Engineer: A proline, the second of two in a row, sits in a loop of our target, an alphaproteobacterial (S)-ureidoglycine aminohydrolase cupin domain-containing protein.

The target sequence: MYKVTDADLDQAPDLEFPFHPGSRFRAVNTGIDEPAAQINFEDFVKGQAITWTMPHDEVQYVVSGCAQITYHLPPLMQESATVVAGPGCVYLLPQGARIVWTVLSDEPFRHLCICWPNPAYPIPLAASVDGKKKQDQGTTL

The starting minibinder: DDDAEERARFYRRYEEYVEFQAARKYLLQLVRDARRDPDKPITDRQVKAIRALHKKYGDESDSLRELFEELFRRLRRQ

Predicted complex (target, then binder):
């Protein structure tokens, strides 16, 4: 059994979100990899709003921070809605939805992401899991 | 920068593809539901969605034509 917490994001490098120059986000893979889904922790920092058209279904559970989420849901993509999400919120981002995250908090907007079908994004394995896998293989590097 | 513009064009085509697949999935599900339960009416919100998707894709996609034709036949009976 692998245990990963959102604190593994603290050790992840800052990345730039696709097509958003100057944006900052972090992501780690939990090592809970099933053929059906990918499970990651992720956070966004206050700054440029991030727009993404969902290539898959995704559930996000908010761990910390706060964001305004503007969304356009299929099939009526001209209609939009806005919610504010904070810790303890869960929501579904269905395939084809256009989502805009605007981080409102000074602390990162941090969430658990469950994506399906598994998109196989090359998200680095959380350091806490990677070290354990190396020890179980009997290799010390 | 040629690389930045090329990535932007790829992203726009990718967005269009994903939106089209979501529309197809929705229409397929409506057709399947209507076939499974013929007496259940298509709701007003579903009608709004069908018409909006037809406005966007009705003349541009052969792959959706049969789905729209079946749904419109259903609506006329309703």
């Amino acid at each position: 059994m692998y245990k990963v917490t959102d604190a593994d994001l603290d050790q992840a490098p800052d990345l730039e979100f696709p097509f958003h120059p100057g944006s900052r986000f972090r992501a780690v893979n939990t090592g809970i990899d099933e053929p059906a889904a990918q499970i990651n922790f992720e956070d966004f920092v206050k700054g440029q709003a991030i727009t993404w058209t969902m290539p898959h279904d995704e559930v996000q559970y908010v761990v910390s921070g706060c964001a305004q989420i503007t969304y356009h849901l299929p099939p009526l993509m001209q209609e939009s809605a806005t919610v504010v999400a904070g810790p303890g919120c869960v929501y579904l981002l269905p395939q084809g939805a256009r989502i805009v995250w605007t981080v409102l908090s000074d602390e990162p907007f941090r969430h658990l992401c469950i994506c399906w079908p598994n998109p196989a994004y090359p998200i680095p394995l959380a350091a806490s899991v990677d070290g354990k896998k190396k020890q179980d293989q009997g290799t010390t590097l | 920068d040629d690389d930045a513009e090329e990535r932007a064009r790829f992203y726009r085509r990718y967005e269009e593809y994903v939106e089209f697949q979501a529309a197809r999935k929705y229409l397929l599900q409506l057709v399947r539901d209507a076939r499974r339960d013929p007496d259940k009416p298509i709701t007003d919100r579903q009608v709004k969605a069908i018409r909006a998707l037809h406005k966007k894709y009705g003349d541009e996609s052969d792959s959706l034509r049969e789905l729209f034709e079946e749904l419109f036949r259903r609506l006329r009976r309703q």

Analyst: That is the target's Pro75, which both binder helices 1 and 2 touch. Helix 1 also crosses the target's Thr53 strand, while helix 2 reaches its loop residues Leu76 and Glu79. Every structure and binding outcome here is computed, not measured.

Engineer: Take p.Glu15Gln and p.Glu19Pro in helix 1. Glu15 hydrogen-bonds to target Thr53 and salt-bridges to Arg98; Glu19 grazes target Met77 and Arg98. Is this mutant a downgrade?

Analyst: Yes, a predicted downgrade, with no reliable pose. Glutamine lacks the charge for the bridge, and proline probably disrupts the helix.

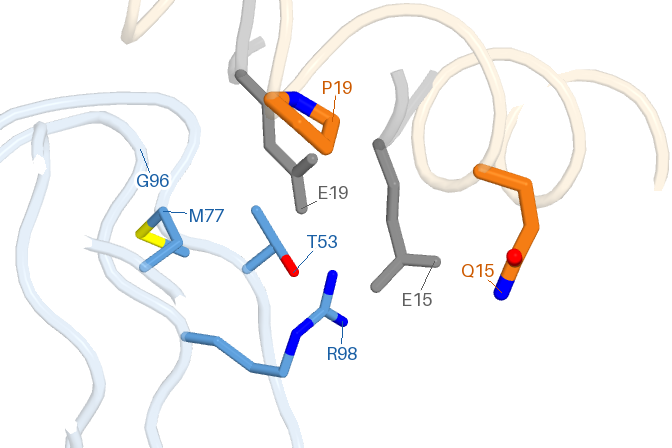
Replacements p.Glu15Gln and p.Glu19Pro, overlaid on the earlier pose near target Thr53, Met77 and Arg98, with old side chains gray, new ones orange and target residues blue. Dashes in these pictures mark polar contacts in a single prediction; a bond that most other predictions lack is treated as absent in the text.

Engineer: What happens to affinity with p.Tyr14Leu in helix 1 and p.Ala52Pro in helix 2? Tyr14 rests on target Pro55; Ala52 brushes target Leu76.

Analyst: Predicted affinity falls, and placement is uncertain. Losing the aromatic ring or kinking helix 2 could explain it.

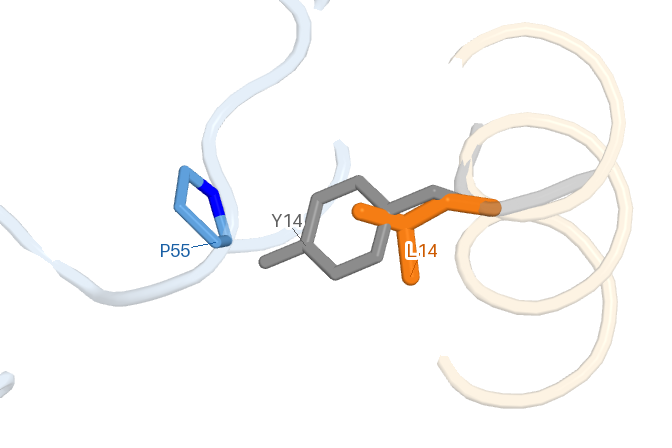
Replacement p.Tyr14Leu, overlaid on the earlier pose beside target Pro55.

Engineer: Do p.Arg7Met, p.Glu15Asp and p.Val18Gln, all in helix 1, compromise binding? Arg7 has no stable partner, Glu15 holds target Thr53 and Arg98, and Val18 contacts target Thr53 and Pro55.

Analyst: Yes, modelled binding suffers. Without a dependable pose, the cause is unresolved.

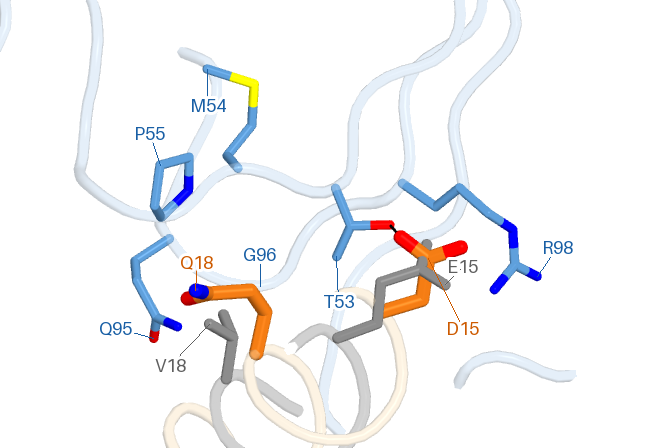
Replacements p.Val18Gln and p.Glu15Asp near target Thr53, Pro55, Gln95 and Arg98.

Engineer: Are p.Asp2Leu and p.Tyr26Trp in helix 1 a step down? Asp2 makes no lasting contact; Tyr26 lies against target Pro75.

Analyst: No, a predicted upgrade, and both enter the running best. Leu2 remains unengaged, while Trp26 keeps Pro75, plausibly covering it with a broader ring, though its effect isn't isolated. Binder Tyr14 gains target Trp52, and binder Glu19 settles against target Met77.

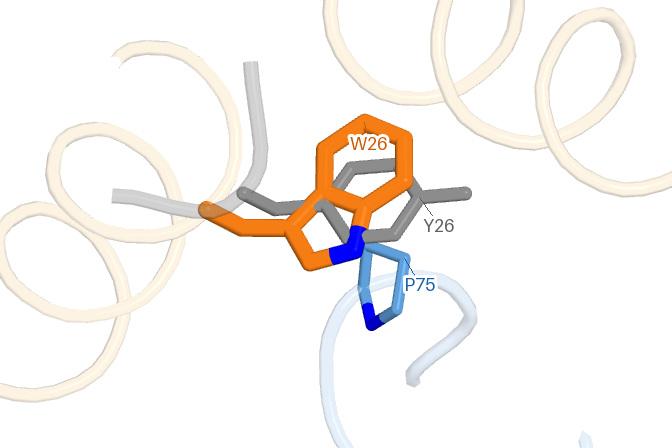
Replacement p.Tyr26Trp beside target Pro75.

Engineer: How does affinity respond to p.Arg7Met and p.Val18Gln on that background? Arg7 now touches target Pro21; Val18 still meets target Thr53 and Pro55.

Analyst: Predicted affinity falls sharply, with no trustworthy pose. Either replacement could be responsible.

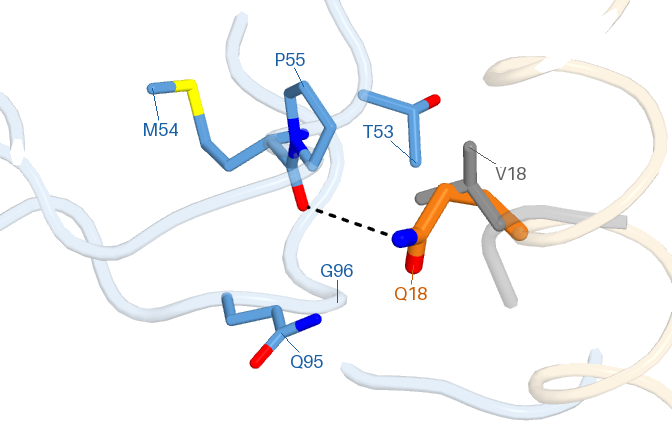
Replacement p.Val18Gln near target Thr53, Pro55 and Gln95.

Engineer: Does p.Tyr11Glu with p.Val18Gln hurt binding? Tyr11, in helix 1, contacts target Phe19, His20 and Trp52, hydrogen-bonding to His20 and the Thr53 backbone. Val18 sits as before.

Analyst: Yes, the prediction worsens. Glu11 retains only target Phe19. Gln18 keeps valine's contacts and adds hydrogen bonds to target Gln95, but binder Glu15 loses target Thr53 and binder Arg45 slips off target Leu76. The losses seem to outweigh the gain here.

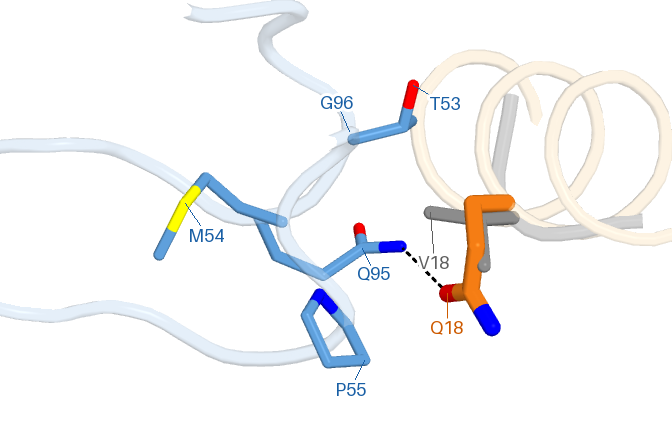
Replacement p.Val18Gln among target Thr53, Pro55 and Gln95.

Engineer: Would p.Glu15Asp with p.Lys48Tyr be a downgrade? Glu15 currently bonds only to target Thr53. Lys48, in helix 2, touches target Leu76 and salt-bridges to Glu79.

Analyst: Yes, a large predicted downgrade, without a credible pose. Tyrosine cannot supply lysine's positive charge, which may contribute.

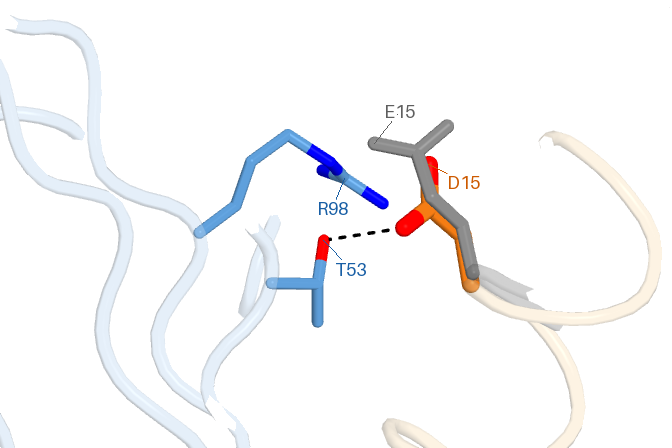
Replacement p.Glu15Asp near target Thr53 and Arg98.

Engineer: Where does affinity go with p.Tyr14Phe and p.Lys48Tyr? Tyr14 now nestles among target Phe19, Trp52, Thr53 and Pro55, hydrogen-bonding to the Thr53 backbone. Lys48 holds target Leu76 and Glu79.

Analyst: Predicted affinity falls. Phe14 keeps the other contacts but, lacking the hydroxyl, loses Thr53. Tyr48 keeps Leu76 without the salt bridge. Binder Tyr11 and Glu19 also shed contacts, so shape alone seems insufficient.

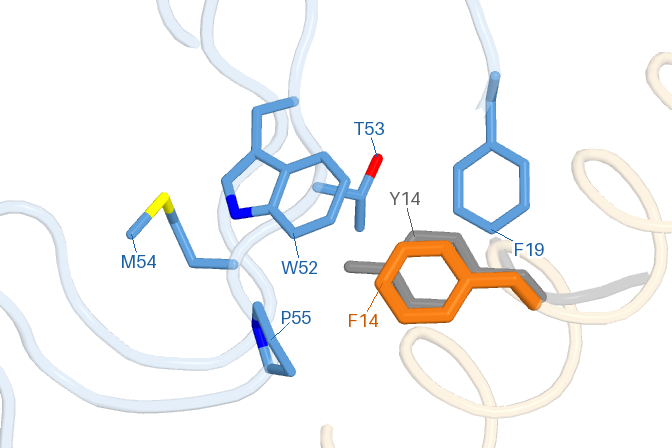
Replacement p.Tyr14Phe among target Phe19, Trp52, Thr53 and Pro55.

Engineer: Does p.Tyr14Phe with p.Ala49Glu and p.Leu53Phe compromise binding? Tyr14 sits as described. In helix 2, Ala49 meets target Pro75 and Leu76, and Leu53 meets Pro75.

Analyst: Yes, severely in the prediction, and placement is unreliable. Besides the missing hydroxyl, added charge and bulk may suit that nonpolar loop poorly.

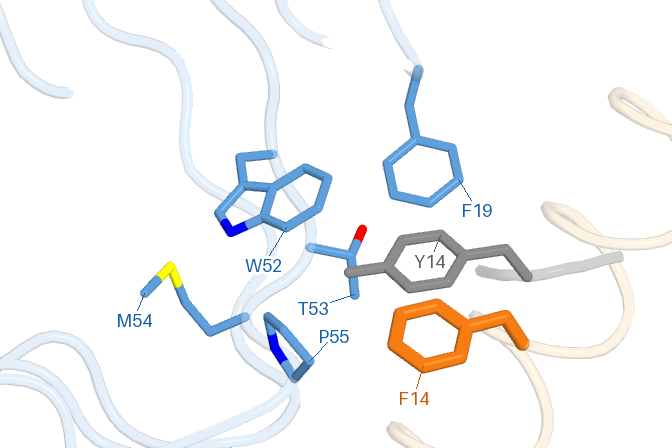
Replacement p.Tyr14Phe near target Phe19, Trp52 and Pro55.

Engineer: Should p.Tyr14His with p.Glu15Asp count as a downgrade? Both old residues touch and hydrogen-bond to target Thr53, with Tyr14 also against its ring-bearing neighbours.

Analyst: Yes, a predicted downgrade. Both hydrogen bonds survive, but the smaller His14 loses target Phe19, and neither new residue lies snugly against Thr53. Binder Tyr11 loses its bond to Thr53, and binder Lys48 leaves target Leu76. Looser packing is a plausible cause.

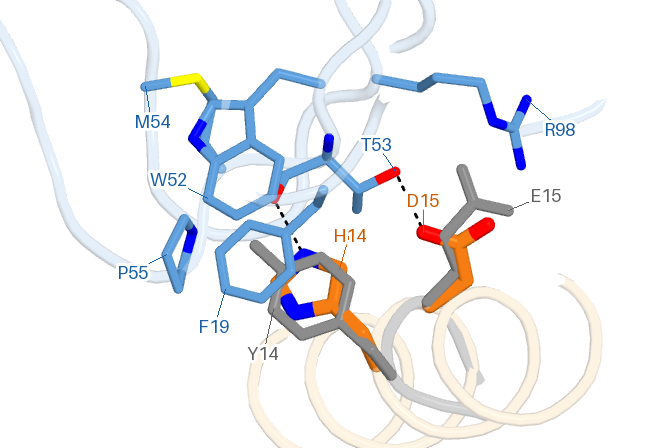
Replacements p.Tyr14His and p.Glu15Asp near target Phe19, Trp52, Thr53 and Arg98.

Engineer: What do p.Arg45Glu and p.Ala49Ile in helix 2 do to affinity? Arg45 touches target Leu76 and pairs with Glu79; Ala49 meets target Pro75 and Leu76.

Analyst: Modelled affinity drops. Glu45 disengages, Ile49 keeps only Leu76, and binder Lys48 loses both partners. Repulsion from Glu79 and isoleucine's bulk may push the helix away.

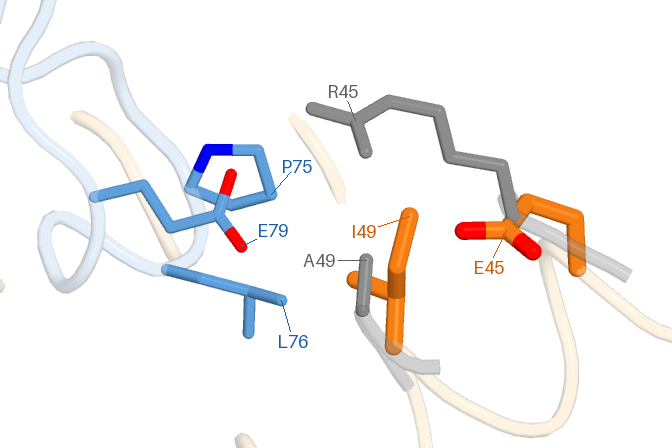
Replacements p.Ala49Ile and p.Arg45Glu near target Pro75, Leu76 and Glu79.

Engineer: Do p.Val18Gln, p.Ala22Gly and p.Glu66Ala impair binding? Val18 contacts target Thr53 and Pro55, Ala22 in helix 1 touches target Pro74, and Glu66 in helix 3 has no steady target partner.

Analyst: No, predicted binding improves greatly, and all three join the running best. Gln18 keeps those contacts and hydrogen-bonds to target Gln95, which binder Gln21 and Lys25 now engage too. Gly22 only skims the target, Ala66 stays unengaged, and binder Arg7 and Tyr11 lose some contacts. Since Gln18 appeared in weaker mutants, glycine may make room for this arrangement, though that is unproven.

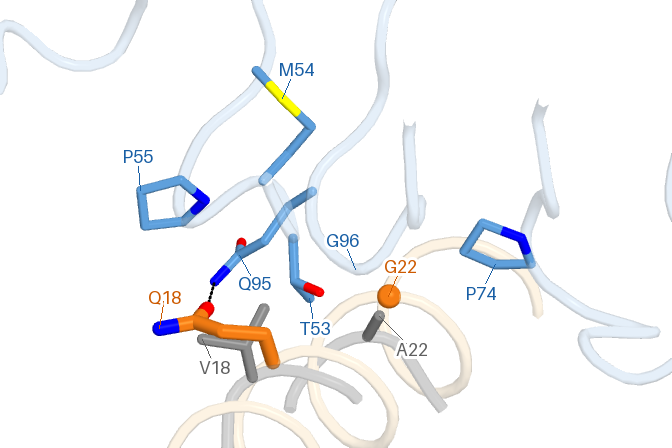
Replacements p.Val18Gln and p.Ala22Gly near target Thr53, Pro55, Pro74 and Gln95.

Engineer: Are p.Tyr11Glu and p.Glu15Asp a downgrade from there? Tyr11 touches target Phe19 and bonds to His20; Glu15 holds target Thr53 and, once again, Arg98.

Analyst: No, a predicted upgrade, and both carry into the running best. Glu11 keeps only Phe19; Asp15 preserves the hydrogen bond and salt bridge. The contacts don't explain the gain. Both appeared in earlier setbacks, so context probably matters.

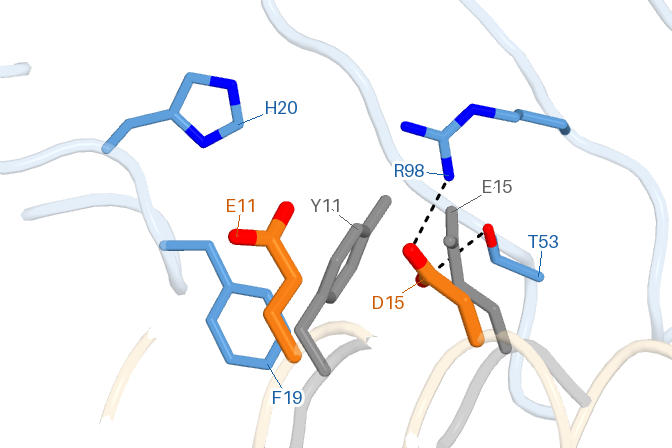
Replacements p.Tyr11Glu and p.Glu15Asp near target Phe19, His20, Thr53 and Arg98.

Engineer: What happens to affinity with p.Phe10Glu, p.Glu19Lys and p.Gln21Tyr in helix 1? The old residues touch target Phe19, Met77 and Gln95, respectively.

Analyst: Predicted affinity falls steeply. Tyr21 only grazes Gln95, but Glu10 and Lys19 keep their partners, and binder Arg7 and Glu11 gain contacts. That hardly accounts for the drop; losing an aromatic ring or adding positive charge near target Arg98 might matter.

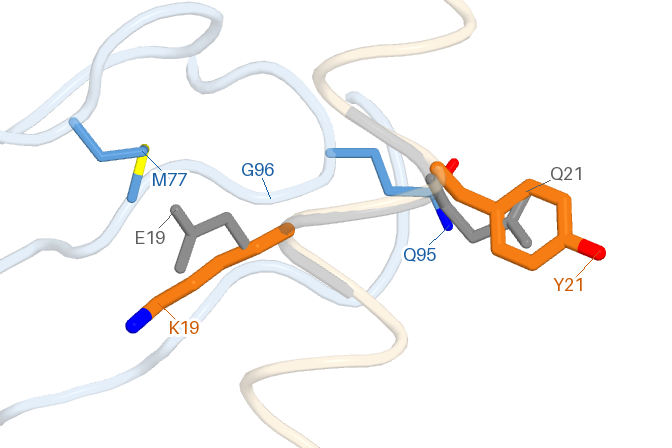
Replacements p.Glu19Lys and p.Gln21Tyr near target Met77, Gln95 and Gly96.

Engineer: Do p.Glu11Asn, p.Trp26Tyr and p.Leu53Ile compromise binding? Glu11 touches target Phe19; the others flank target Pro75.

Analyst: Yes, modelled binding weakens. The shorter Asn11 scarcely reaches Phe19. Tyr26 and Ile53 still meet Pro75, perhaps less snugly.

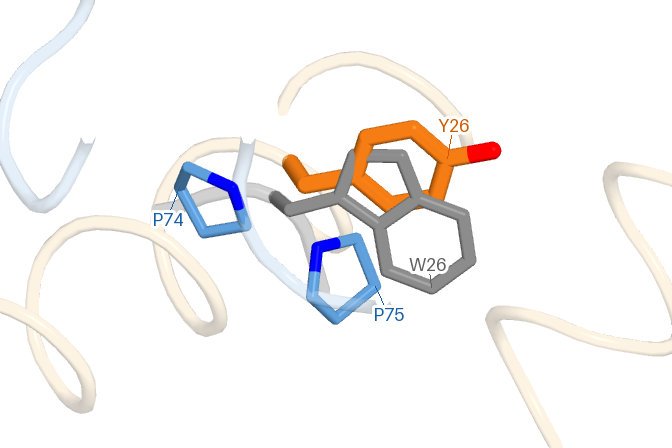
Replacement p.Trp26Tyr beside target Pro74 and Pro75.

Engineer: Is p.Lys25Arg with p.Leu53Arg a step backward? Lys25, in helix 1, salt-bridges to target Asp57 and hydrogen-bonds to Gln95; Leu53 rests on target Pro75.

Analyst: Yes, a large predicted downgrade, with no dependable pose. Arg25 retains the charge but is bulkier, and Arg53 would bring charge to a nonpolar contact. Either could interfere.

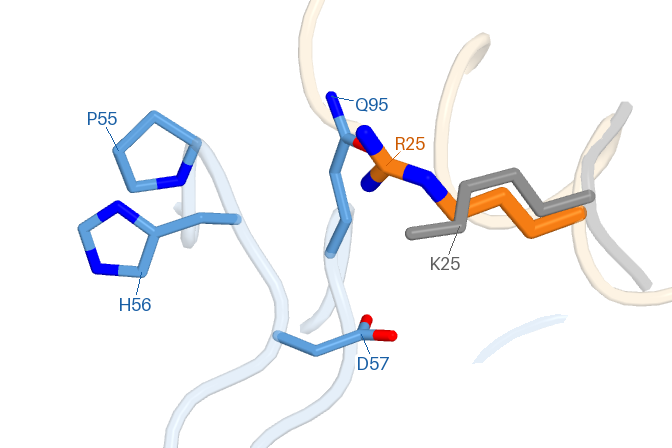
Replacement p.Lys25Arg, overlaid on the earlier pose near target Asp57 and Gln95.

Engineer: How does affinity fare with p.Tyr14Met and p.Gln18Ala? Both old residues contact target Thr53 and Pro55; Tyr14 also meets target Phe19 and Trp52, while Gln18 bonds to target Gln95.

Analyst: Predicted affinity plunges. Met14 makes no lasting contact, and Ala18 merely brushes the surface. Binder Phe10 loses target Phe19, and binder Asp15 touches Thr53 without its hydrogen bond. The centre of the interface appears to come loose.

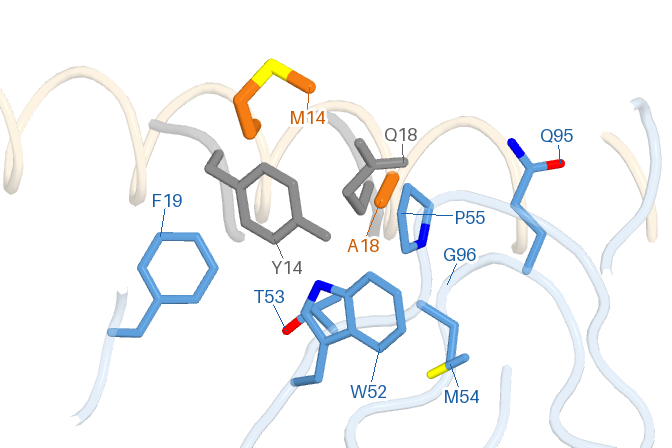
Replacements p.Gln18Ala and p.Tyr14Met near target Phe19, Trp52, Thr53, Pro55 and Gln95.

Engineer: Do p.Phe10Tyr, p.Glu11Asp and p.Ala52Glu harm binding? Phe10 and Glu11 touch target Phe19; Ala52 grazes target Leu76.

Analyst: Yes, the prediction is worse. Tyr10 keeps Phe19 and Glu52 settles against Leu76, but Asp11 disengages. As with asparagine, the side chain may be too short.

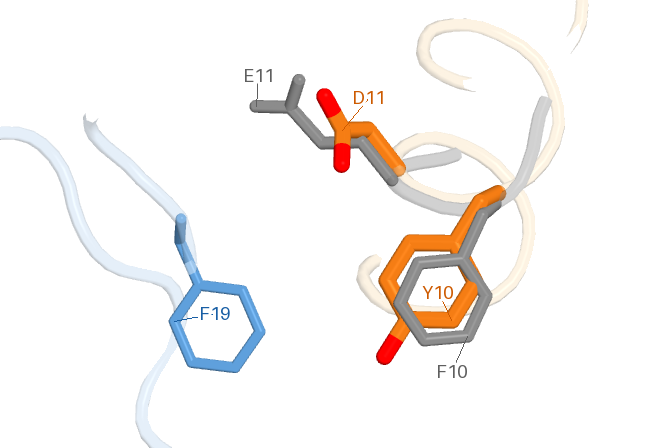
Replacements p.Phe10Tyr and p.Glu11Asp beside target Phe19.

Engineer: Which design is best overall?

Analyst: The one carrying p.Asp2Leu, p.Tyr11Glu, p.Glu15Asp, p.Val18Gln, p.Ala22Gly, p.Tyr26Trp and p.Glu66Ala. It is predicted to bind far better than the start, with a confidently modelled interface.

Its sequence: DLDAEERARFERRYDEYQEFQGARKWLLQLVRDARRDPDKPITDRQVKAIRALHKKYGDESDSLRALFEELFRRLRRQ

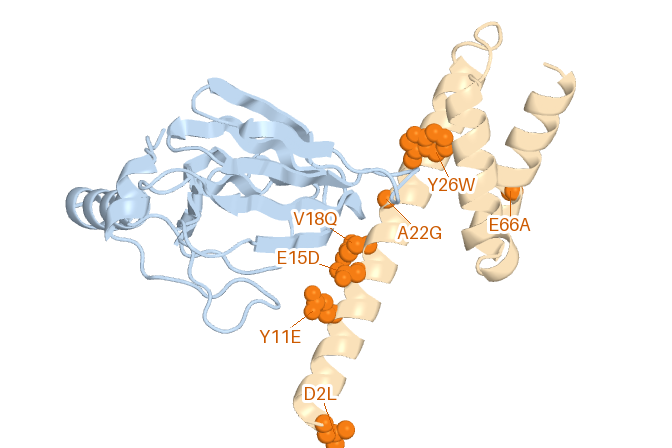
The final complex, with the target pale blue, the binder pale orange and side chains that differ from the start as orange spheres.

Engineer: What does this target want from a binder?

Analyst: The predictions favor Tyr14 in helix 1, its ring among target Phe19, Trp52 and Pro55 and its hydroxyl available to the Thr53 backbone. They favor Phe10 and a long side chain at 11 against target Phe19, and an acid at 15 for target Thr53 and Arg98. Gln18, alongside Gly22, works with Gln21 and Lys25 around target Gln95, with Lys25 also pairing with target Asp57 and Glu19 resting on target Met77.

At the target's Pro75 loop, they favor nonpolar Trp26, small Ala49 and Leu53, plus positive charges at binder positions 45 and 48 for target Glu79. They disfavor prolines within the helices, replacing Tyr14, removing those positive charges, and crowding or charging the Pro75 contact. Every mutant combines replacements, so these preferences remain inferences.